The target is a protein known as maintenance system killer protein, and the binder is an antibody Fv. The site spans the target's strand residues R35 to L43 and a neighbouring stretch from M57 to H65, where P59, A60 and T61 form a short loop between strands.

Target sequence: MKRAAFHINEVLKMMDKAKDDHATIRLRAWTTDGRTVNYDGWLVSGGSWRGGFHRLMHPATGEVHTLPDVFIYEFLGLPVYL

Starting Fv: VH: QVQLQESGPGLVKPSETLSLTCTVSGFTLSNPRDHWVRQAPGKGLEWLGVIDSKRRTVYNTPFTSRLTISVDTSKNQFSLKLSSVTAADTAVYYCARVDPGPKWHWGQGTLVTVSS VL: EIVLTQSPDFQSVTPKEKVTITCRASQSISDKLHWYQQKPDQSPKLLIKHASTLQSGIPSRFSGSGSGTDFTLTINSLEAEDAATYYCQQTISHILTFGQGTKLEIK

The predicted pose of the binder on its target:
């Protein structure tokens, strides 16, 4: 494997596919207060292409987070770029 | 009002399979998340795993080879099987159901002793 | 795996005094930290979810604070019935973990 990073558009396509496949994802994202969050093993439960976000759902609790797509900076352990 | 009750043998021999059932009464969710948690005597809480309504499971890392959680929706029950037990598996076992919100409902716990 | 470390392990406390229990996470868990109370021979009871949200039916003397890695449970005026073991739990990871527990006793 020689991949060094993901383009954001690849990430969003893979998240949409994970939603359709009921598969989990692993990503890191910025928060509005300047911190980071690691979403390891979460499901993709929704989103809005026009709104620029995805919804992540915790598999054990069912809790949903709304995640702005532009806050994603790491996917599957690799950096995300524009 | 949701109520959970653990049932199963209180004594299990080493190397055998520990098997418990949790019976849920009060109401049934369309997408429940059903958990098992244990607590060795005098020790802290240890999360074992979860199963959802689509039978997807997540197991805590030390238990991935020995633990099976299953659900029987027709009986509103879910179950735990832990294979190859040792004395270290002696604990109070709790079942729990998580509703959206999230809101947790716990059983009262059942002591399982692993001894010859 | 996200490790939650509580402090202290044990505390003997005079009624009416303020009690503070801390929970430190090995990595950031945002606000996905929850506090449970467990009395002898009872199942755990949720006190506070998402670091600071007091659950229905829990006395207002309980409060929680923190975000990221450092979290605090506070009992502002300890009552005798608050003698119990307290656990923090994180739900940011798909594998849930509990802290090791803090036992409170009444002097």
């Amino acid at each position: 494997m020689k991949r060094a990073a993901f383009h954001i558009n690849e990430v969003l396509k893979m998240m949409d596919k994970a939603k359709d496949d009921h598969a989990t994802i692993r990503l890191r994202a910025w928060t509005t207060d300047g911190r980071t969050v690691n979403y390891d093993g979460w499901l993709v439960s929704g989103g809005s292409w026009r709104g620029g976000f995805h919804r992540l759902m915790h598999p054990a609790t069912g809790e949903v987070h709304t995640l702005p797509d532009v806050f994603i900076y790491e996917f599957l352990g690799l950096p995300v770029y524009l | 009002q949701v109520q959970l009750q653990e049932s199963g043998p209180g004594l299990v021999k080493p190397s055998e399979t520990l098997s418990l059932t949790c019976t849920v009464s009060g109401f049934t969710l369309s997408n429940p998340r059903d958990h098992w948690v244990r607590q060795a005597p005098g020790k802290g809480l240890e999360w074992l795993g979860v199963i959802d309504s689509k039978r997807r499971t997540v197991y805590n890392t030390p238990f991935t080879s020995r633990l099976t959680i299953s659900v029987d929706t027709s009986k509103n029950q879910f179950s735990l099987k832990l294979s190859s037990v040792t004395a270290a598996d002696t604990a109070v076992y709790y079942c729990a159901r998580v509703d959206p919100g999230p809101k947790w409902h716990w059983g009262q716990g059942t002591l399982v002793t692993v001894s010859s | 795996e996200i490790v939650l470390t509580q402090s202290p392990d044990f505390q003997s406390v005079t009624p009416k005094e303020k009690v503070t229990i801390t929970c430190r996470a090995s990595q950031s868990i945002s606000d996905k930290l929850h506090w449970y109370q467990q009395k002898p021979d009872q199942s755990p009871k949720l006190l506070i979810k998402h670091a600071s949200t007091l659950q229905s039916g829990i006395p207002s003397r309980f409060s929680g604070s923190g975000s990221g890695t450092d979290f605090t449970l506070t009992i502002n005026s300890l009552e005798a019935e608050d003698a119990a073991t307290y656990y923090c739990q994180q739900t940011i990871s798909h594998i849930l973990t509990f802290g090791q527990g803090t036992k409170l006793e009444i002097k």

Binder residues are marked HC for the heavy chain or LC for the light chain, with numbering sequential along each chain shown. Unmarked residues belong to the target. All structures and outcomes here are computed predictions, with no affinity measurements behind them. Each mutant is built on the best design so far, the incumbent, and compared with it.

## HC 35 and LC 96

What happens with H to F at HC position 35 and L to R at LC position 96? Predicted affinity falls sharply, and the starting design stays.

Both original residues rest against A60, and HC H35 also hydrogen bonds to its backbone. The mutant cannot be placed reliably on the target, so its contacts are unknown. Phenylalanine cannot make that hydrogen bond, and arginine brings a long, charged chain to a small nonpolar contact. Either could be responsible.

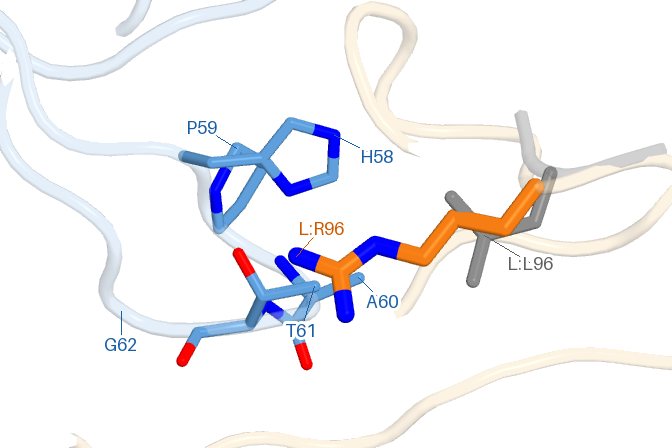
L to R at LC position 96, laid onto the earlier design's pose near H58 to G62, with the old side chain gray, the new one orange and target residues blue. Dashes in these pictures mark polar contacts in a single prediction; the description keeps to bonds found in a majority of the models.

## LC 94

How does H to A at LC position 94 fare? This mutant is expected to be a much stronger binder, and it becomes the incumbent.

The histidine, in CDR-L3, lies against D40, G41 and P59 and hydrogen bonds to the D40 backbone. Alanine keeps only the G41 and P59 contacts. Elsewhere, HC R33 loses its bond to the P59 backbone and LC K32 lets go of H65. These losses do not explain the gain, though a small side chain may fit more comfortably so near the target's backbone.

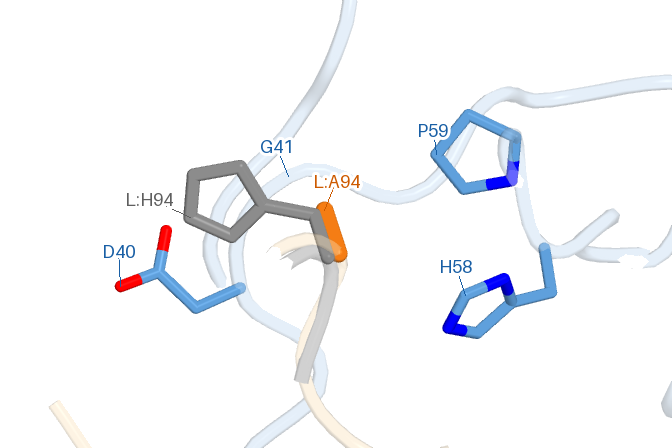
H to A at LC position 94, beside D40, G41, H58 and P59.

## HC 33 and HC 50

What about R to F at HC position 33, together with V to A at HC position 50? Predicted affinity is essentially unchanged, and neither change is kept.

In CDR-H1, HC R33 touches A60 and G62, and the phenylalanine ring adds P59 and T61. In CDR-H2, the smaller HC A50 still reaches A60. However, LC T91 loses its packing with T61, as does LC L96 with A60, so gains and losses around the loop may cancel.

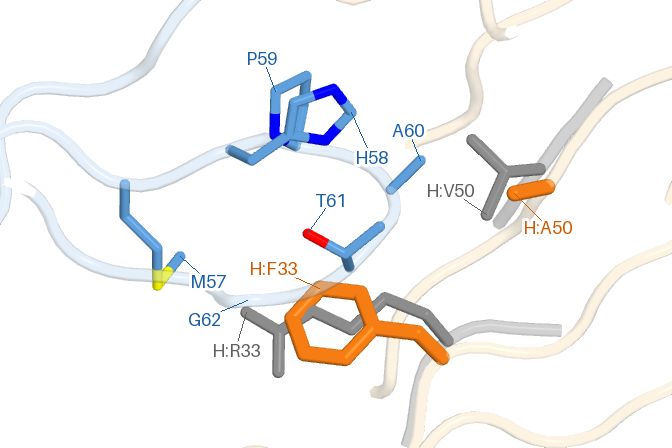
R to F at HC position 33 and V to A at HC position 50, with M57 to G62.

## LC 92

Where does I to E at LC position 92 lead? The mutant is far less likely to bind, by the model, and is set aside.

This CDR-L3 isoleucine makes nonpolar contact with V37 and Y39, while its backbone hydrogen bonds to W42. Glutamate retains only the backbone bond. It probably pays for placing a negative charge by a hydrophobic patch with no new partner in return.

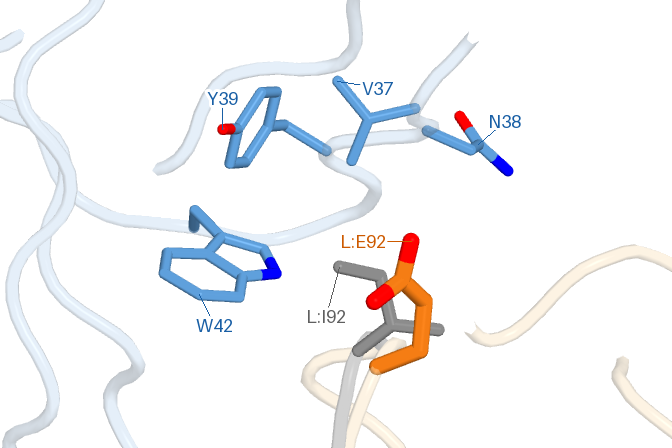
I to E at LC position 92, near V37, N38, Y39 and W42.

## LC 91

What does T to Y at LC position 91 do? It sends predicted affinity steeply down, so the threonine remains.

LC T91, also in CDR-L3, sits against T61 and uses its backbone to hydrogen bond with H58. No dependable arrangement of the complex emerges with tyrosine. The large ring plausibly lacks room in a place where the binder's main chain comes so close to the target.

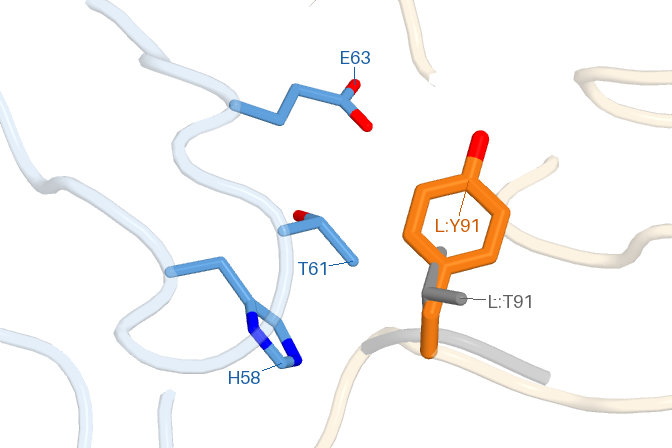
T to Y at LC position 91, with H58, T61 and E63.

## LC 96

How does L to H at LC position 96 compare with the incumbent? It is far inferior by the score and is dropped.

Leucine offers A60 a nonpolar surface from CDR-L3, whereas the histidine mutant has no trustworthy placement. Arginine here, alongside another change, gave a similar result. Histidine shows that altering this position alone is enough, which suggests that the methyl group of A60 favors an aliphatic neighbour.

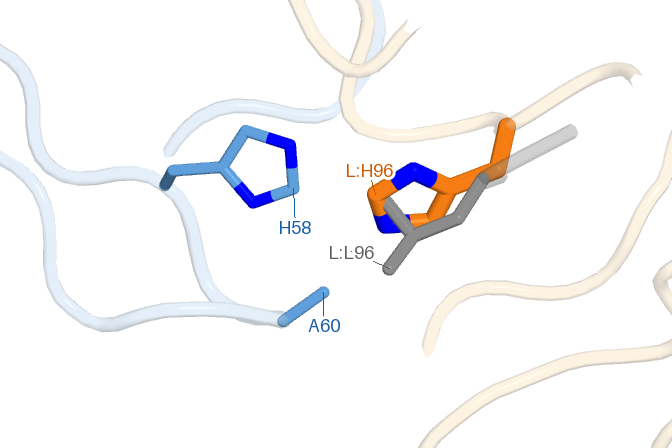
L to H at LC position 96, next to H58 and A60.

## HC 50 and HC 102

What comes of V to W at HC position 50 plus P to T at HC position 102? The mutant is expected to be a weaker binder, and the incumbent holds.

Tryptophan extends the valine's A60 contact to P59. In CDR-H3, threonine touches E63 where proline touched T61. HC R33 regains its bond to the P59 backbone but leaves G62, and LC A94 comes away from P59. The bulky indole may be displacing its neighbours, though this pair cannot separate the two changes.

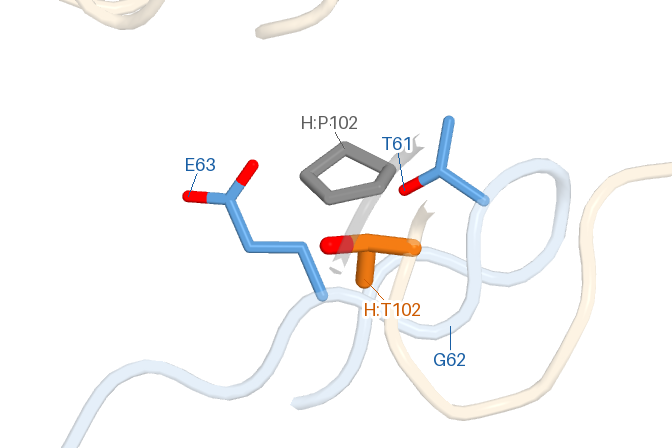
P to T at HC position 102, alongside T61, G62 and E63.

## LC 28 and LC 92

What if S to R at LC position 28 accompanies I to Q at LC position 92? Predicted affinity rises, and both changes enter the incumbent.

In CDR-L1, LC S28 hydrogen bonds to the T36 backbone. Arginine instead lies along R35, despite their like charges. LC Q92 trades the isoleucine's V37 and Y39 contacts for a hydrogen bond to the N38 backbone, keeping the bond to W42. LC Q27 and LC K32 also gain bonds to N38 and H65 respectively, while HC V98 leaves T61.

Glutamine may suit this strand better than glutamate because its neutral amide can donate a hydrogen bond. Still, neither change can be credited alone.

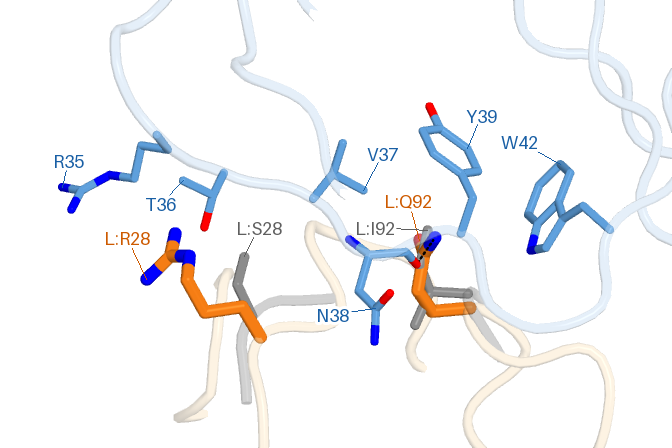
I to Q at LC position 92 and S to R at LC position 28, with R35 to Y39 and W42.

## Threonine at HC 102

How does P to T at HC position 102 behave by itself? The mutant is about level by the score, and proline stays.

The proline's contact with T61 disappears, and threonine finds no lasting partner, so that contact seems to matter little. This points to tryptophan at HC position 50 as the likelier problem in the earlier pair, although the incumbent has since changed.

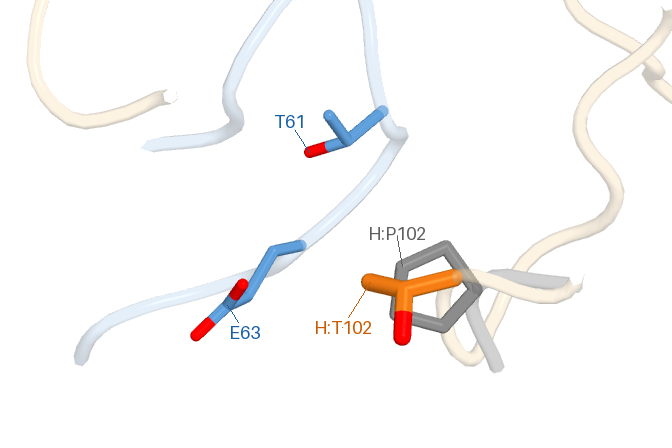
P to T at HC position 102, near T61 and E63.

## Leucine at HC 102

And P to L at HC position 102? Binding is about as likely as before, by the model, and the change is not adopted.

Leucine rests against T61 just as proline does. One aliphatic side chain apparently substitutes for another, and the loop does not seem to depend on proline's rigidity.

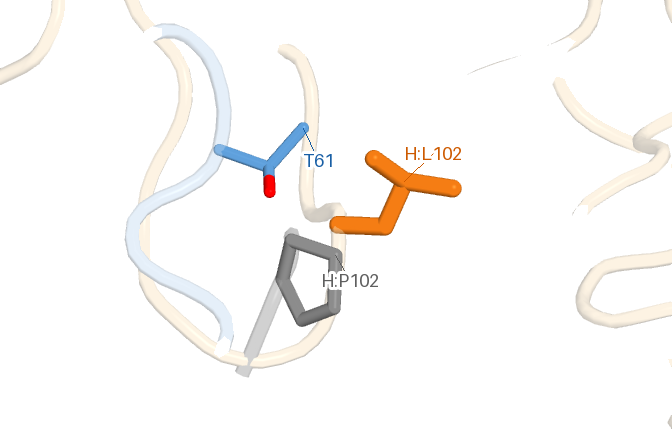
P to L at HC position 102, beside T61.

## LC 91 and LC 93

What follows from T to H at LC position 91 with S to R at LC position 93? A much weaker binder is expected, so both are discarded.

The original residues each hydrogen bond to H58 through their backbones. The mutant's position is too uncertain to assign contacts. A ring at LC position 91 may crowd the site, as suspected for tyrosine, but the long arginine could also contribute.

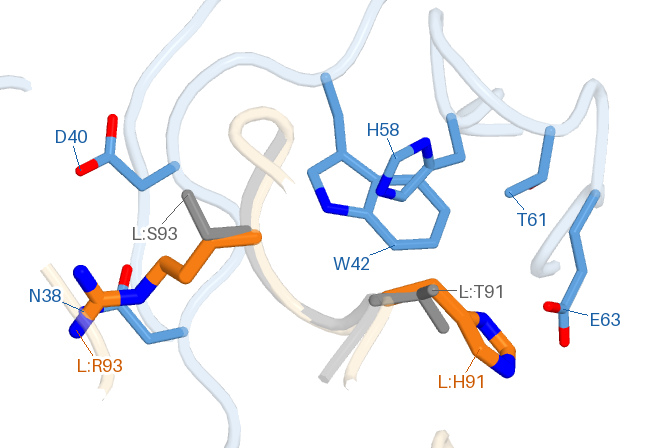
S to R at LC position 93 and T to H at LC position 91, with N38, D40, W42, H58, T61 and E63.

## HC 33

What is the effect of R to Y at HC position 33? Predicted affinity falls, leaving arginine in place.

Like phenylalanine earlier, tyrosine widens the contact from A60 and G62 to include P59 and T61, so the contacts do not explain the decline. Its hydroxyl may be awkward to accommodate, or a ring may need the room that HC A50 offered in the phenylalanine mutant.

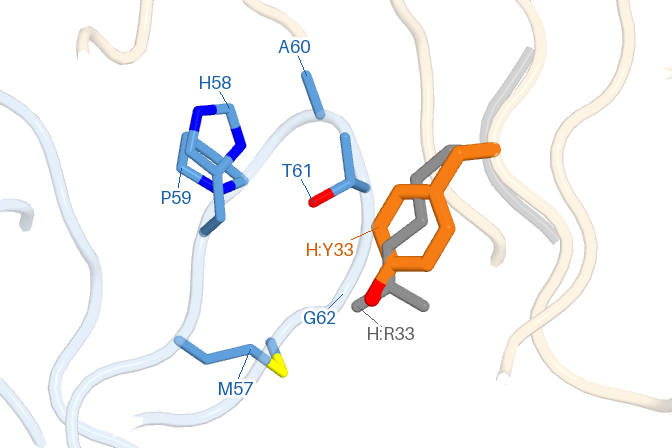
R to Y at HC position 33, with M57 to G62.

## LC 92 and LC 94

How do Q to M at LC position 92 and A to Q at LC position 94 fare together? The mutant is less likely to bind, by the model, and is not carried forward.

Methionine lies against V37, Y39 and W42 and keeps the backbone bond to W42, but gives up the bond to N38. LC Q94 still touches G41 and P59, yet lacks the main-chain bond to D40 that alanine makes in this incumbent. The bond from LC Q27 to N38 goes too.

On the heavy chain, HC R33 bonds to the P59 backbone, HC K54 meets H22 and HC V98 meets T61, while HC V58 leaves P59. The bonds lost along the strand may outweigh the added packing, with either change potentially at fault.

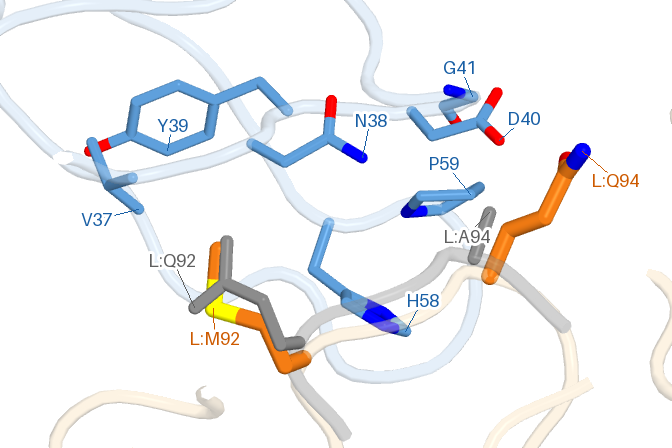
A to Q at LC position 94 and Q to M at LC position 92, with V37 to G41, H58 and P59.

## HC 102 and LC 29

What happens when P to F at HC position 102 joins I to V at LC position 29? The result is superior by the score and takes over as the incumbent.

Phenylalanine keeps the proline's contact with T61, perhaps covering it more broadly. Neither residue at LC position 29 consistently touches the target, but the adjacent LC R28 gains a hydrogen bond to the T36 backbone. The smaller valine might let CDR-L1 settle differently, though neither change is tested alone.

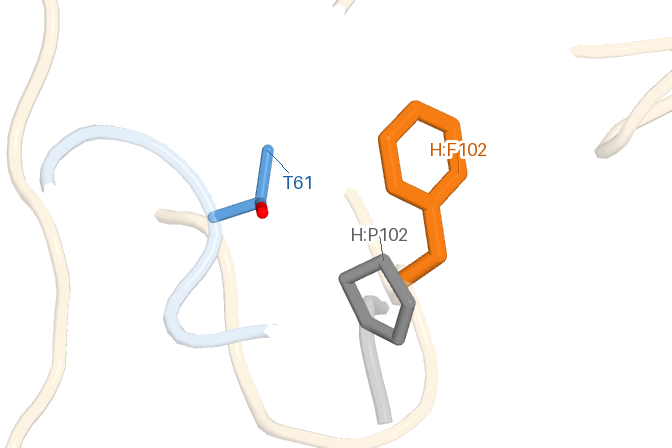
P to F at HC position 102, next to T61.

## HC 56 and HC 102

What about R to W at HC position 56 with F to R at HC position 102? Predicted affinity drops, and the incumbent stands.

In CDR-H2, HC R56 leans on L43, whereas tryptophan only grazes H22, T24, L43 and P59. HC R102 loses the phenylalanine's T61 contact and forms no stable replacement. HC R33 gains a bond to the P59 backbone, which apparently cannot offset looser packing at one or both positions.

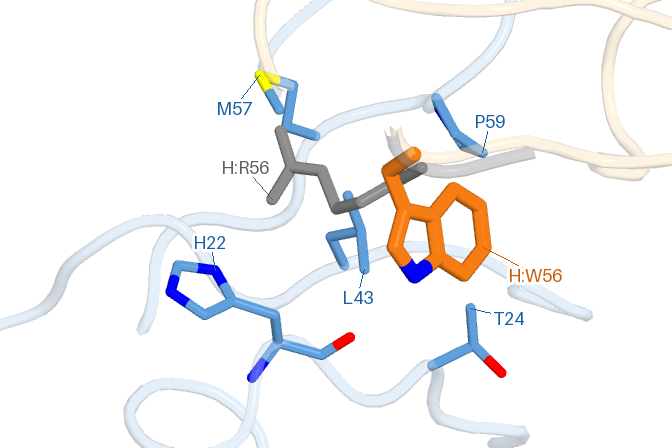
R to W at HC position 56, with H22, T24, L43, M57 and P59.

## What the target favors

The best design carries P to F at HC position 102 and, on the LC, S to R at position 28, I to V at position 29, I to Q at position 92 and H to A at position 94. Its interface is confidently modelled, and it is expected to be a much stronger binder than the start.

Final Fv: VH: QVQLQESGPGLVKPSETLSLTCTVSGFTLSNPRDHWVRQAPGKGLEWLGVIDSKRRTVYNTPFTSRLTISVDTSKNQFSLKLSSVTAADTAVYYCARVDPGFKWHWGQGTLVTVSS VL: EIVLTQSPDFQSVTPKEKVTITCRASQRVSDKLHWYQQKPDQSPKLLIKHASTLQSGIPSRFSGSGSGTDFTLTINSLEAEDAATYYCQQTQSAILTFGQGTKLEIK

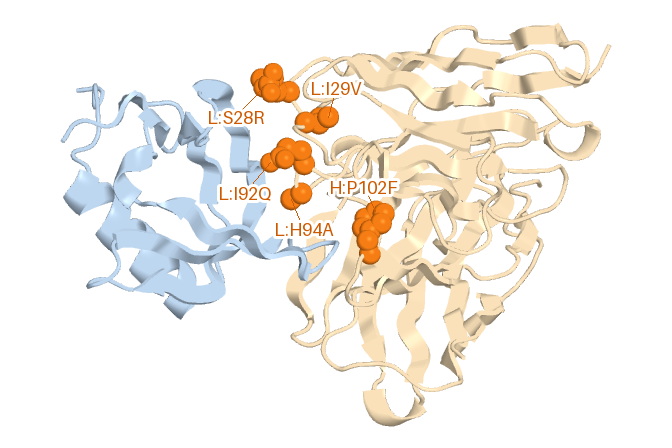
The whole final complex, with the target pale blue, the binder pale orange and side chains that differ from the start as orange spheres.

The predictions favor a close fit around the P59 to T61 loop. HC R33, HC H35, HC V50 and the nonpolar LC L96 surround A60, while the compact LC T91 and LC S93 present their backbones to H58. Beside them, E63 takes a salt bridge from LC K32 and a hydrogen bond from LC H50.

Along the R35 to L43 stretch, the clearest preference is for a small residue, alanine, at LC position 94. A neutral amide at LC position 92 does well together with LC R28, and both end up bonding to the target's backbone. HC position 102 accepts several uncharged residues, with phenylalanine favored in combination with LC V29.

The predictions argue against rings at LC position 91, polar or charged replacements at LC position 96, a negative charge at LC position 92, tyrosine at HC position 33 and probably a bulky residue at HC position 50. Around this loop, they give no reason to enlarge a side chain simply to touch more of the target.